User: What is the target, and where does the binder sit?

Advisor: It is a spore coat protein U/FanG domain-containing protein from Acinetobacter, possibly just one domain of it. The site comprises strand residues around positions 75, 121 and 156, with neighboring loops. All structures and binding outcomes here come from computer modelling, not measurement.

User: The binder is a nanobody, and both chains are numbered sequentially.

Target: MKLRIATLFGVVMLSVALSHADSIANTFNVSITVKESCDIRTLTATDIDFGTVTQAAQNAYNSGQLNVACTSGTSYAIALQSSRKMVNIADPTVQVPYTLFQDSNYSKVWGSDSGTGLSQIGTGETQMIKIWGKVDAQDTAVPAGQYLDTVTAIVTY

Starting nanobody: EVQLVESGGGLVQPGGSLRLSCAASGGTIYDTVNGWFRQAPGKEREFVAAIRASGGVTAYADSVKGRFTISADNSKNTAYLQMNSLKPEDTAVYYCAKDKDFKYADWGQGTLVTVSS

Backbone model:
Amino acid sequence: MKLRIATLFGVVMLSVALSHADSIANTFNVSITVKESCDIRTLTATDIDFGTVTQAAQNAYNSGQLNVACTSGTSYAIALQSSRKMVNIADPTVQVPYTLFQDSNYSKVWGSDSGTGLSQIGTGETQMIKIWGKVDAQDTAVPAGQYLDTVTAIVTY
Amino acid sequence: EVQLVESGGGLVQPGGSLRLSCAASGGTIYDTVNGWFRQAPGKEREFVAAIRASGGVTAYADSVKGRFTISADNSKNTAYLQMNSLKPEDTAVYYCAKDKDFKYADWGQGTLVTVSS
Repeated sequence: MKLRIATLFGVVMLSVALSHADSIANTFNVSITVKESCDIRTLTATDIDFGTVTQAAQNAYNSGQLNVACTSGTSYAIALQSSRKMVNIADPTVQVPYTLFQDSNYSKVWGSDSGTGLSQIGTGETQMIKIWGKVDAQDTAVPAGQYLDTVTAIVTY
Repeated sequence: EVQLVESGGGLVQPGGSLRLSCAASGGTIYDTVNGWFRQAPGKEREFVAAIRASGGVTAYADSVKGRFTISADNSKNTAYLQMNSLKPEDTAVYYCAKDKDFKYADWGQGTLVTVSS
């Protein structure tokens, strides 16, 4: 087998100060670094709760956040997969559409695949990434009730 | 096919500055991640800095934070690495890279930076 990997460096220092002994010991490290490009266990998200709104009165806005950790320099994208419709918990035929955005100006839609999702660069630490949500006023002209959707965040790297 | 050409390397004294350029052709750097990596003799290639040109998002290795600044000029299709407060340990061949499908797939030929008295 040809060695194609950099030499393992090891220092396990066992320095024995042998007064009047005839032996000398020296040590070296053997180490390996195993790194994850992105740690899926740190992908967490907050809810986005638009709160209570009056039917058709005003646009509703709110934000949530994702926490993602990828190794420094790792290019990655986050897709948010959902139907983009909150469904009435008592009547699934009644829905409120919503839009998710990549920016605080609500100008770049957050898509459901890696090509239309948010592109990012890992820093080696947890990155807090905001998600901006919007519900158009006219879309709240629906029966009173609670409306809910579940969003799946997928990190591609 | 995207081609990347680095320039701006050279010999500089400790504490000095250099600006590296990575000019791209055959494709735009807009909406891509452009990275700088370096490799000293006998060492593994290591990440230095990266930028997503369209949004200005940057990342830096801990060893260069506060000393190096990455930027992009979309009109010139070029990424830059401003290296300040250079140290002998910054001596390396510096490579520009561009991602494709979330992997750094396009690489330049490298430019040598030597920091010594």

The starting design is our reference. What happens with tyrosine in place of Phe102 and histidine in place of Tyr104, both in CDR3? Phe102 rests against target Tyr76, Ala77, Ser114, Thr156 and Tyr157, while Tyr104 hydrogen-bonds to the backbone of target Gly73.

Advisor: The mutant is predicted to bind worse and has no reliable pose. Histidine may be too short to reach Gly73, but either substitution could be responsible.

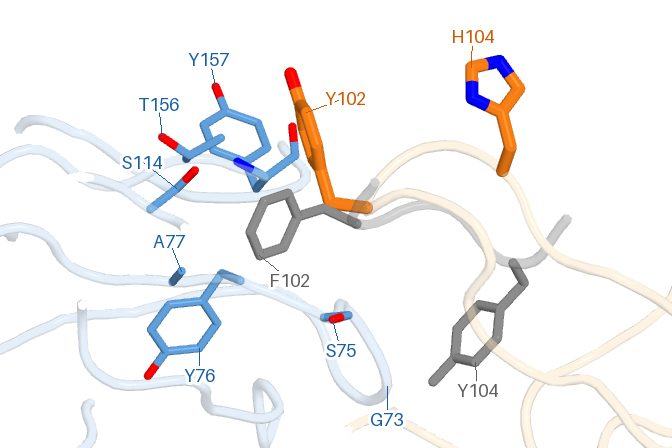
Tyrosine at 102 and histidine at 104, overlaid on the reference pose near Gly73 and Tyr76, with old side chains gray, new ones orange and target residues blue. The close-ups each come from a single predicted structure, whose polar contacts are dashed; only those that persist from model to model count as bonds in the text.

User: What about isoleucine alone in place of Phe102, against that same patch?

Advisor: Computed binding goes down. The pose is uncertain, but a side chain branching so near the backbone may fit the patch poorly.

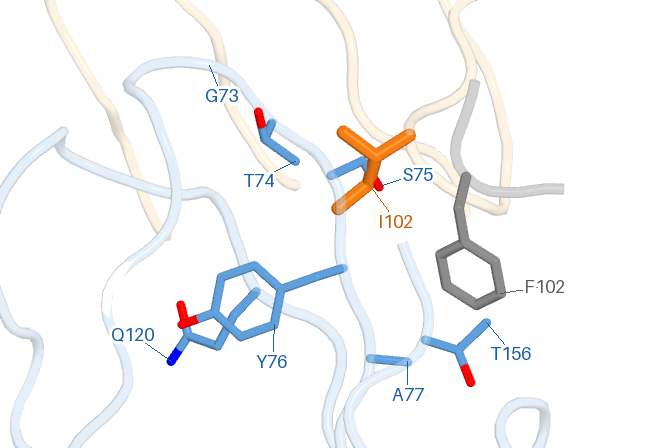
Isoleucine at 102, overlaid on the reference pose near Tyr76, Ala77 and Thr156.

User: Val33 in CDR1 and Ala50 in CDR2 both touch target Ile121. Suppose isoleucine goes in place of Val33 and valine in place of Ala50?

Advisor: Predicted affinity is lower, with no dependable placement. Both side chains grow, so together they may crowd Ile121.

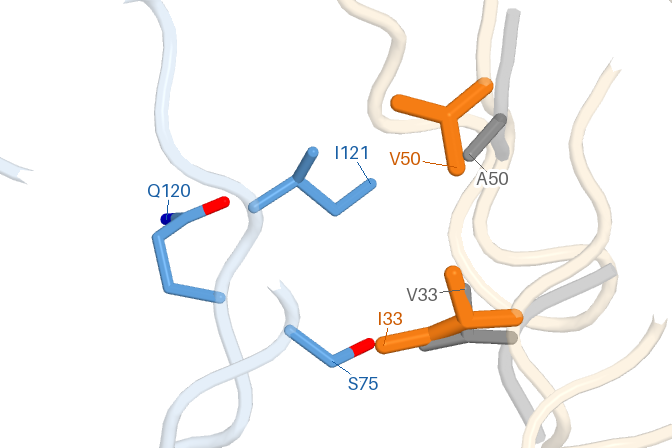
Isoleucine at 33 and valine at 50, with Ser75 and Ile121.

User: And threonine in place of Arg52? That CDR2 arginine contacts target Ser119 and lies near the similarly charged target Lys108.

Advisor: This is predicted to weaken binding, and the pose is unresolved. Removing the like charge is apparently not enough; threonine may offer too little packing surface.

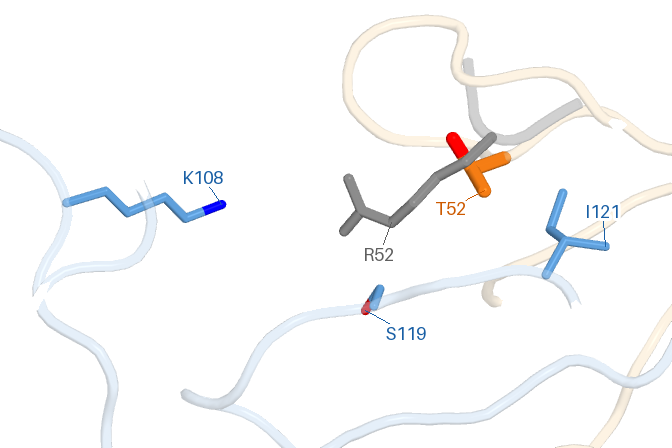
Threonine at 52, with Lys108, Ser119 and Ile121.

User: How about isoleucine in place of Phe102, on the target's Tyr76 patch, with leucine in place of Tyr104, the partner of Gly73?

Advisor: The pair is expected to reduce affinity. No clear pose emerges, though leucine cannot make tyrosine's side-chain hydrogen bond, and the isoleucine is already unfavorable alone.

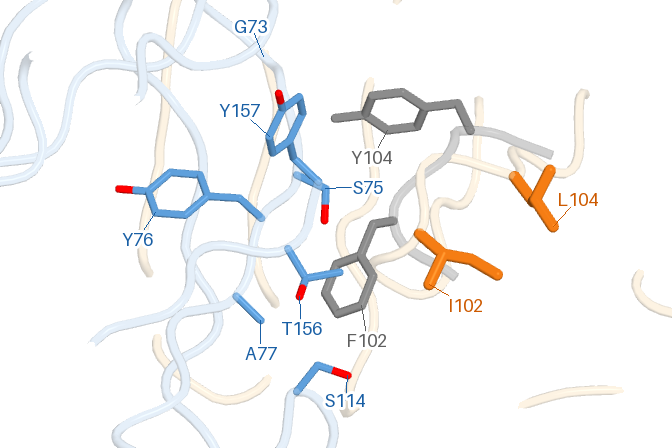
Isoleucine at 102 and leucine at 104, overlaid on the reference pose near Gly73 and Tyr76.

User: Take serine in place of Thr28, tryptophan in place of Ala53 and tyrosine in place of Phe102. Of these binder residues, only Phe102 steadily touches the target.

Advisor: The mutant is predicted to bind worse. Without a trustworthy pose, contacts cannot tell us which substitution matters.

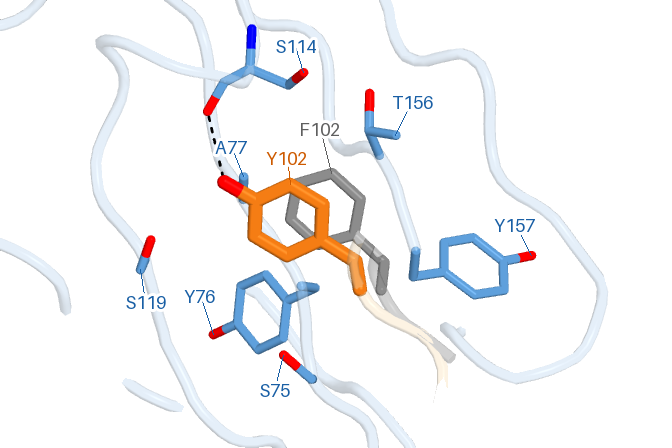
Tyrosine at 102, with Tyr76, Ser114 and Tyr157.

User: What of isoleucine in place of Arg52, by target Ser119 and Lys108, plus valine in place of Ala59, which touches target Ile121 from CDR2?

Advisor: Predicted affinity is much higher, and this becomes the reference. Ile52 lies along target Ser119, Gln120 and Ile121, Val59 meets Ile121 and Thr123, and binder Val57 now also reaches Ile121. The likely reason is a fuller hydrophobic cluster around Ile121, perhaps helped by losing the like charge, though neither substitution can be credited alone.

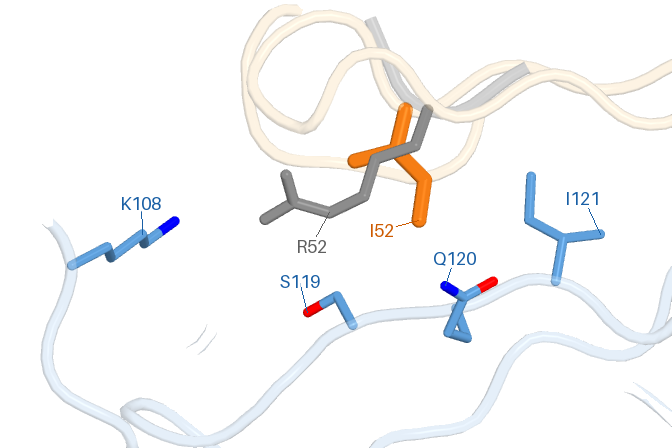
Isoleucine at 52, with Lys108, Ser119, Gln120 and Ile121.

User: Next is glutamine in place of Phe102, which now touches target Ser75 as well as its earlier partners.

Advisor: It is predicted to strengthen binding and joins the reference. Gln102 keeps those contacts except Ser114, and a like-charge approach between binder Asp62 and target Glu125 disappears. A flexible polar side chain may suit this hydroxyl-rich patch, although no new hydrogen bond is evident.

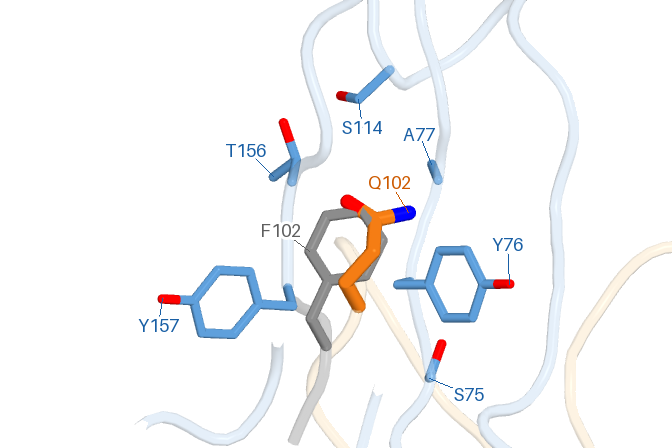
Glutamine at 102, with Ser75, Tyr76, Ala77, Thr156 and Tyr157.

User: What about leucine in place of Val33, now against target Ser75 and Ile121, and histidine in place of Ala50, against Ile121?

Advisor: Computed binding drops sharply, with no credible pose. Enlarging both positions again suggests limited room beside Ile121.

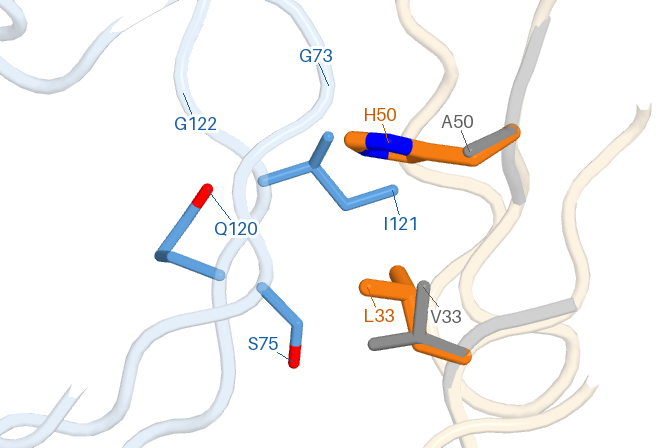
Leucine at 33 and histidine at 50, overlaid on the reference pose near Ser75 and Ile121.

User: Consider leucine in place of Val59, asparagine in place of Asp99 and leucine in place of Tyr104. Val59 touches target Ile121 and Thr123, Asp99 in CDR3 hydrogen-bonds to target Ser75, and Tyr104 to Gly73.

Advisor: The mutant is predicted to bind far worse and has no settled placement. Losing the Gly73 hydrogen bond is one plausible cause among the three changes.

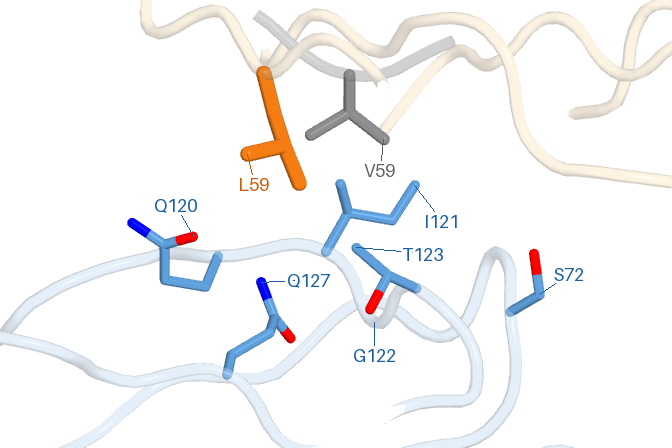
Leucine at 59, with Ile121, Gly122 and Thr123.

User: And arginine in place of Ile52, isoleucine in place of Val59 and histidine in place of Tyr104? The first two flank target Ile121, and the third bonds to Gly73.

Advisor: Predicted affinity is much lower, and the pose is uncertain. Arginine may disrupt the hydrophobic cluster and restore repulsion with target Lys108, but the other substitutions could contribute.

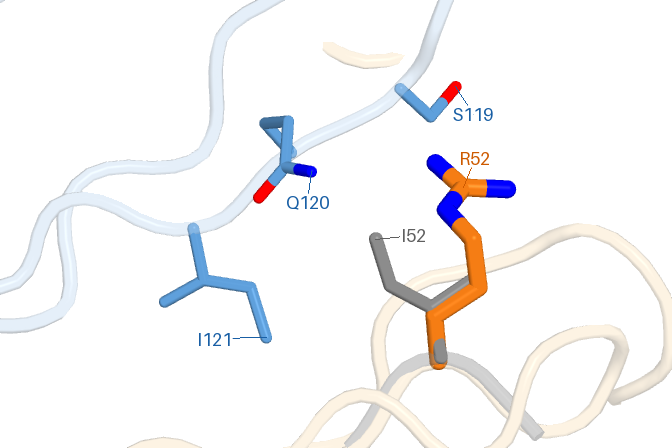
Arginine at 52, overlaid on the reference pose near Ser119, Gln120 and Ile121.

User: Suppose aspartate goes in place of Ile52, glutamate in place of Asp99 and tyrosine in place of Gln102. The old residues meet target Ile121, Ser75 and the Tyr76 patch, respectively.

Advisor: This is expected to reduce affinity greatly, leaving no reliable pose. Burying a charge beside Ile121 could be costly, though that change is not isolated.

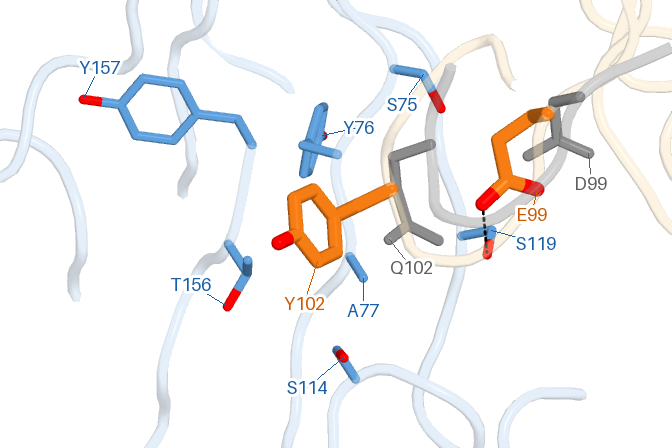
Tyrosine at 102 and glutamate at 99, with Ser75, Tyr76 and Tyr157.

User: What does methionine do in place of Val57, the CDR2 residue touching target Ile121?

Advisor: Computed binding goes down. Met57 keeps Ile121 and adds target Gln120, so the contacts do not explain the loss. Immobilizing a more flexible side chain may cost more than it gains.

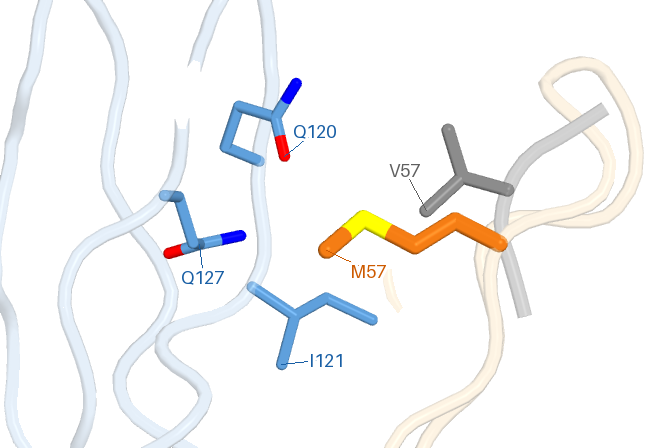
Methionine at 57, with Gln120, Ile121 and Gln127.

User: How about proline in place of Val33, threonine in place of Asn34 and serine in place of Asp99? Val33 touches target Ser75 and Ile121, Asn34 has no steady contact, and Asp99 hydrogen-bonds to Ser75.

Advisor: The trio is expected to enhance affinity and becomes the reference. Pro33 and Ser99 preserve the old interactions, Thr34 still makes no steady contact, and binder Tyr104 now also leans on Ser75. Proline may stiffen CDR1, and serine may supply the hydrogen bond without burying a charge, but their shares are unknown.

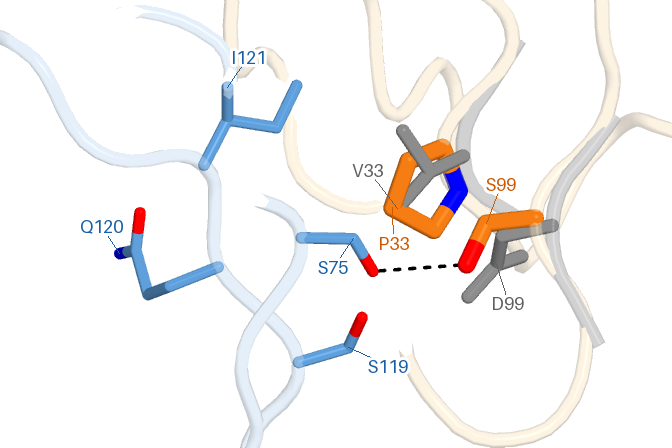
Proline at 33 and serine at 99, with Ser75 and Ile121.

User: And leucine in place of Ser99, the hydrogen-bond partner of target Ser75?

Advisor: It is predicted to weaken binding severely. The nanobody adopts a different pose, with Leu99 against target Pro92. The original site probably needs a compact polar group here.

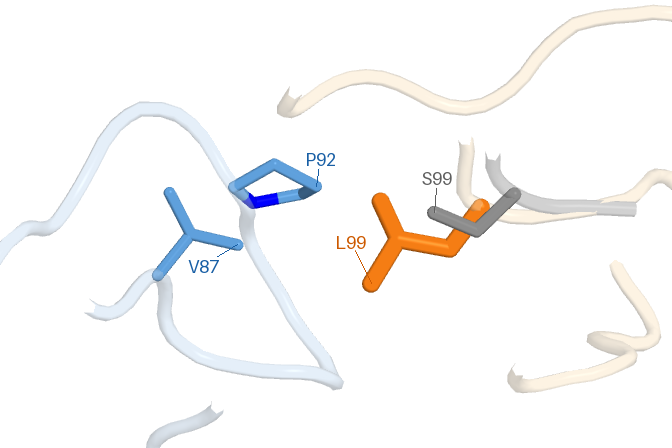
Leucine at 99 near Val87 and Pro92, with the earlier binder overlaid on the new pose.

User: Take isoleucine in place of Pro33, tyrosine in place of Ile51 and valine in place of Ile52. Pro33 touches target Ser75 and Ile121, Ile51 only grazes Ile121, and Ile52 spans Ser119 to Ile121.

Advisor: The mutant is predicted to bind much worse, with no dependable pose. Added bulk at 33 or 51, or reduced reach at 52, could upset the fit around Ile121.

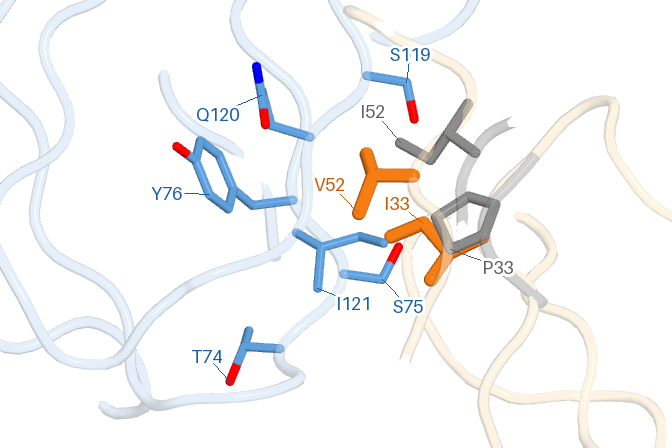
Valine at 52 and isoleucine at 33, overlaid on the reference pose near Ser75 and Ile121.

User: What about arginine in place of Pro33, threonine in place of Ala50 and isoleucine in place of Ser99? The first two touch target Ile121, and Ser99 bonds to Ser75.

Advisor: Computed binding falls steeply, and the placement is unresolved. Isoleucine cannot make serine's side-chain hydrogen bond, and the other two may crowd Ile121.

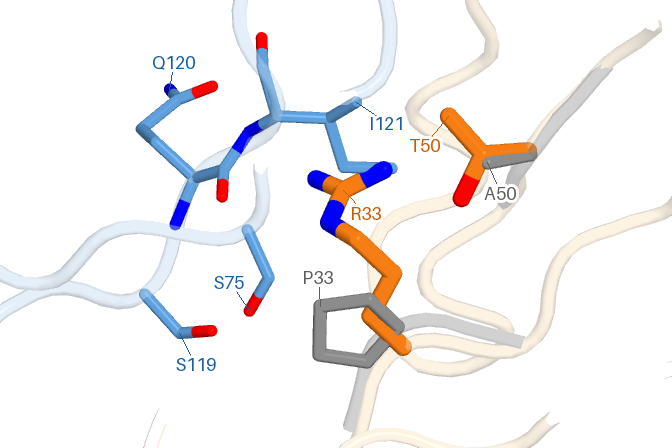
Arginine at 33 and threonine at 50, overlaid on the reference pose near Ser75 and Ile121.

User: Which design comes out best overall?

Advisor: The reference carrying Pro33, Thr34, Ile52, Val59, Ser99 and Gln102. It is predicted to bind far better than the start, with moderate confidence in its interface.

Final nanobody: EVQLVESGGGLVQPGGSLRLSCAASGGTIYDTPTGWFRQAPGKEREFVAAIIASGGVTVYADSVKGRFTISADNSKNTAYLQMNSLKPEDTAVYYCAKSKDQKYADWGQGTLVTVSS

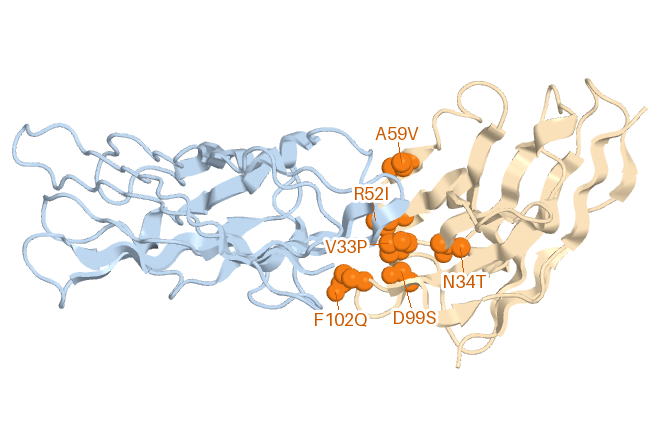
The whole final complex, with the target pale blue, the binder pale orange and side chains differing from the start as orange spheres.

User: So what does this target want from a binder?

Advisor: The predictions favor a snug hydrophobic cluster around target Ile121, made of compact Pro33 and Ala50 with branched Ile52, Val57 and Val59. On the target's polar stretch, they favor Ser99 hydrogen-bonding to Ser75, Tyr104 bonding to the Gly73 backbone, and flexible Gln102 over Tyr76, Ala77, Thr156 and Tyr157. Framework Phe47 covers target Ser72 and Gly73, but is never varied.

Single substitutions argue against threonine at 52, methionine at 57, leucine at 99 and isoleucine at 102. More tentatively, because the evidence comes from combined changes, the predictions disfavor extra bulk at 33 and 50, charge at 52 and replacing Tyr104.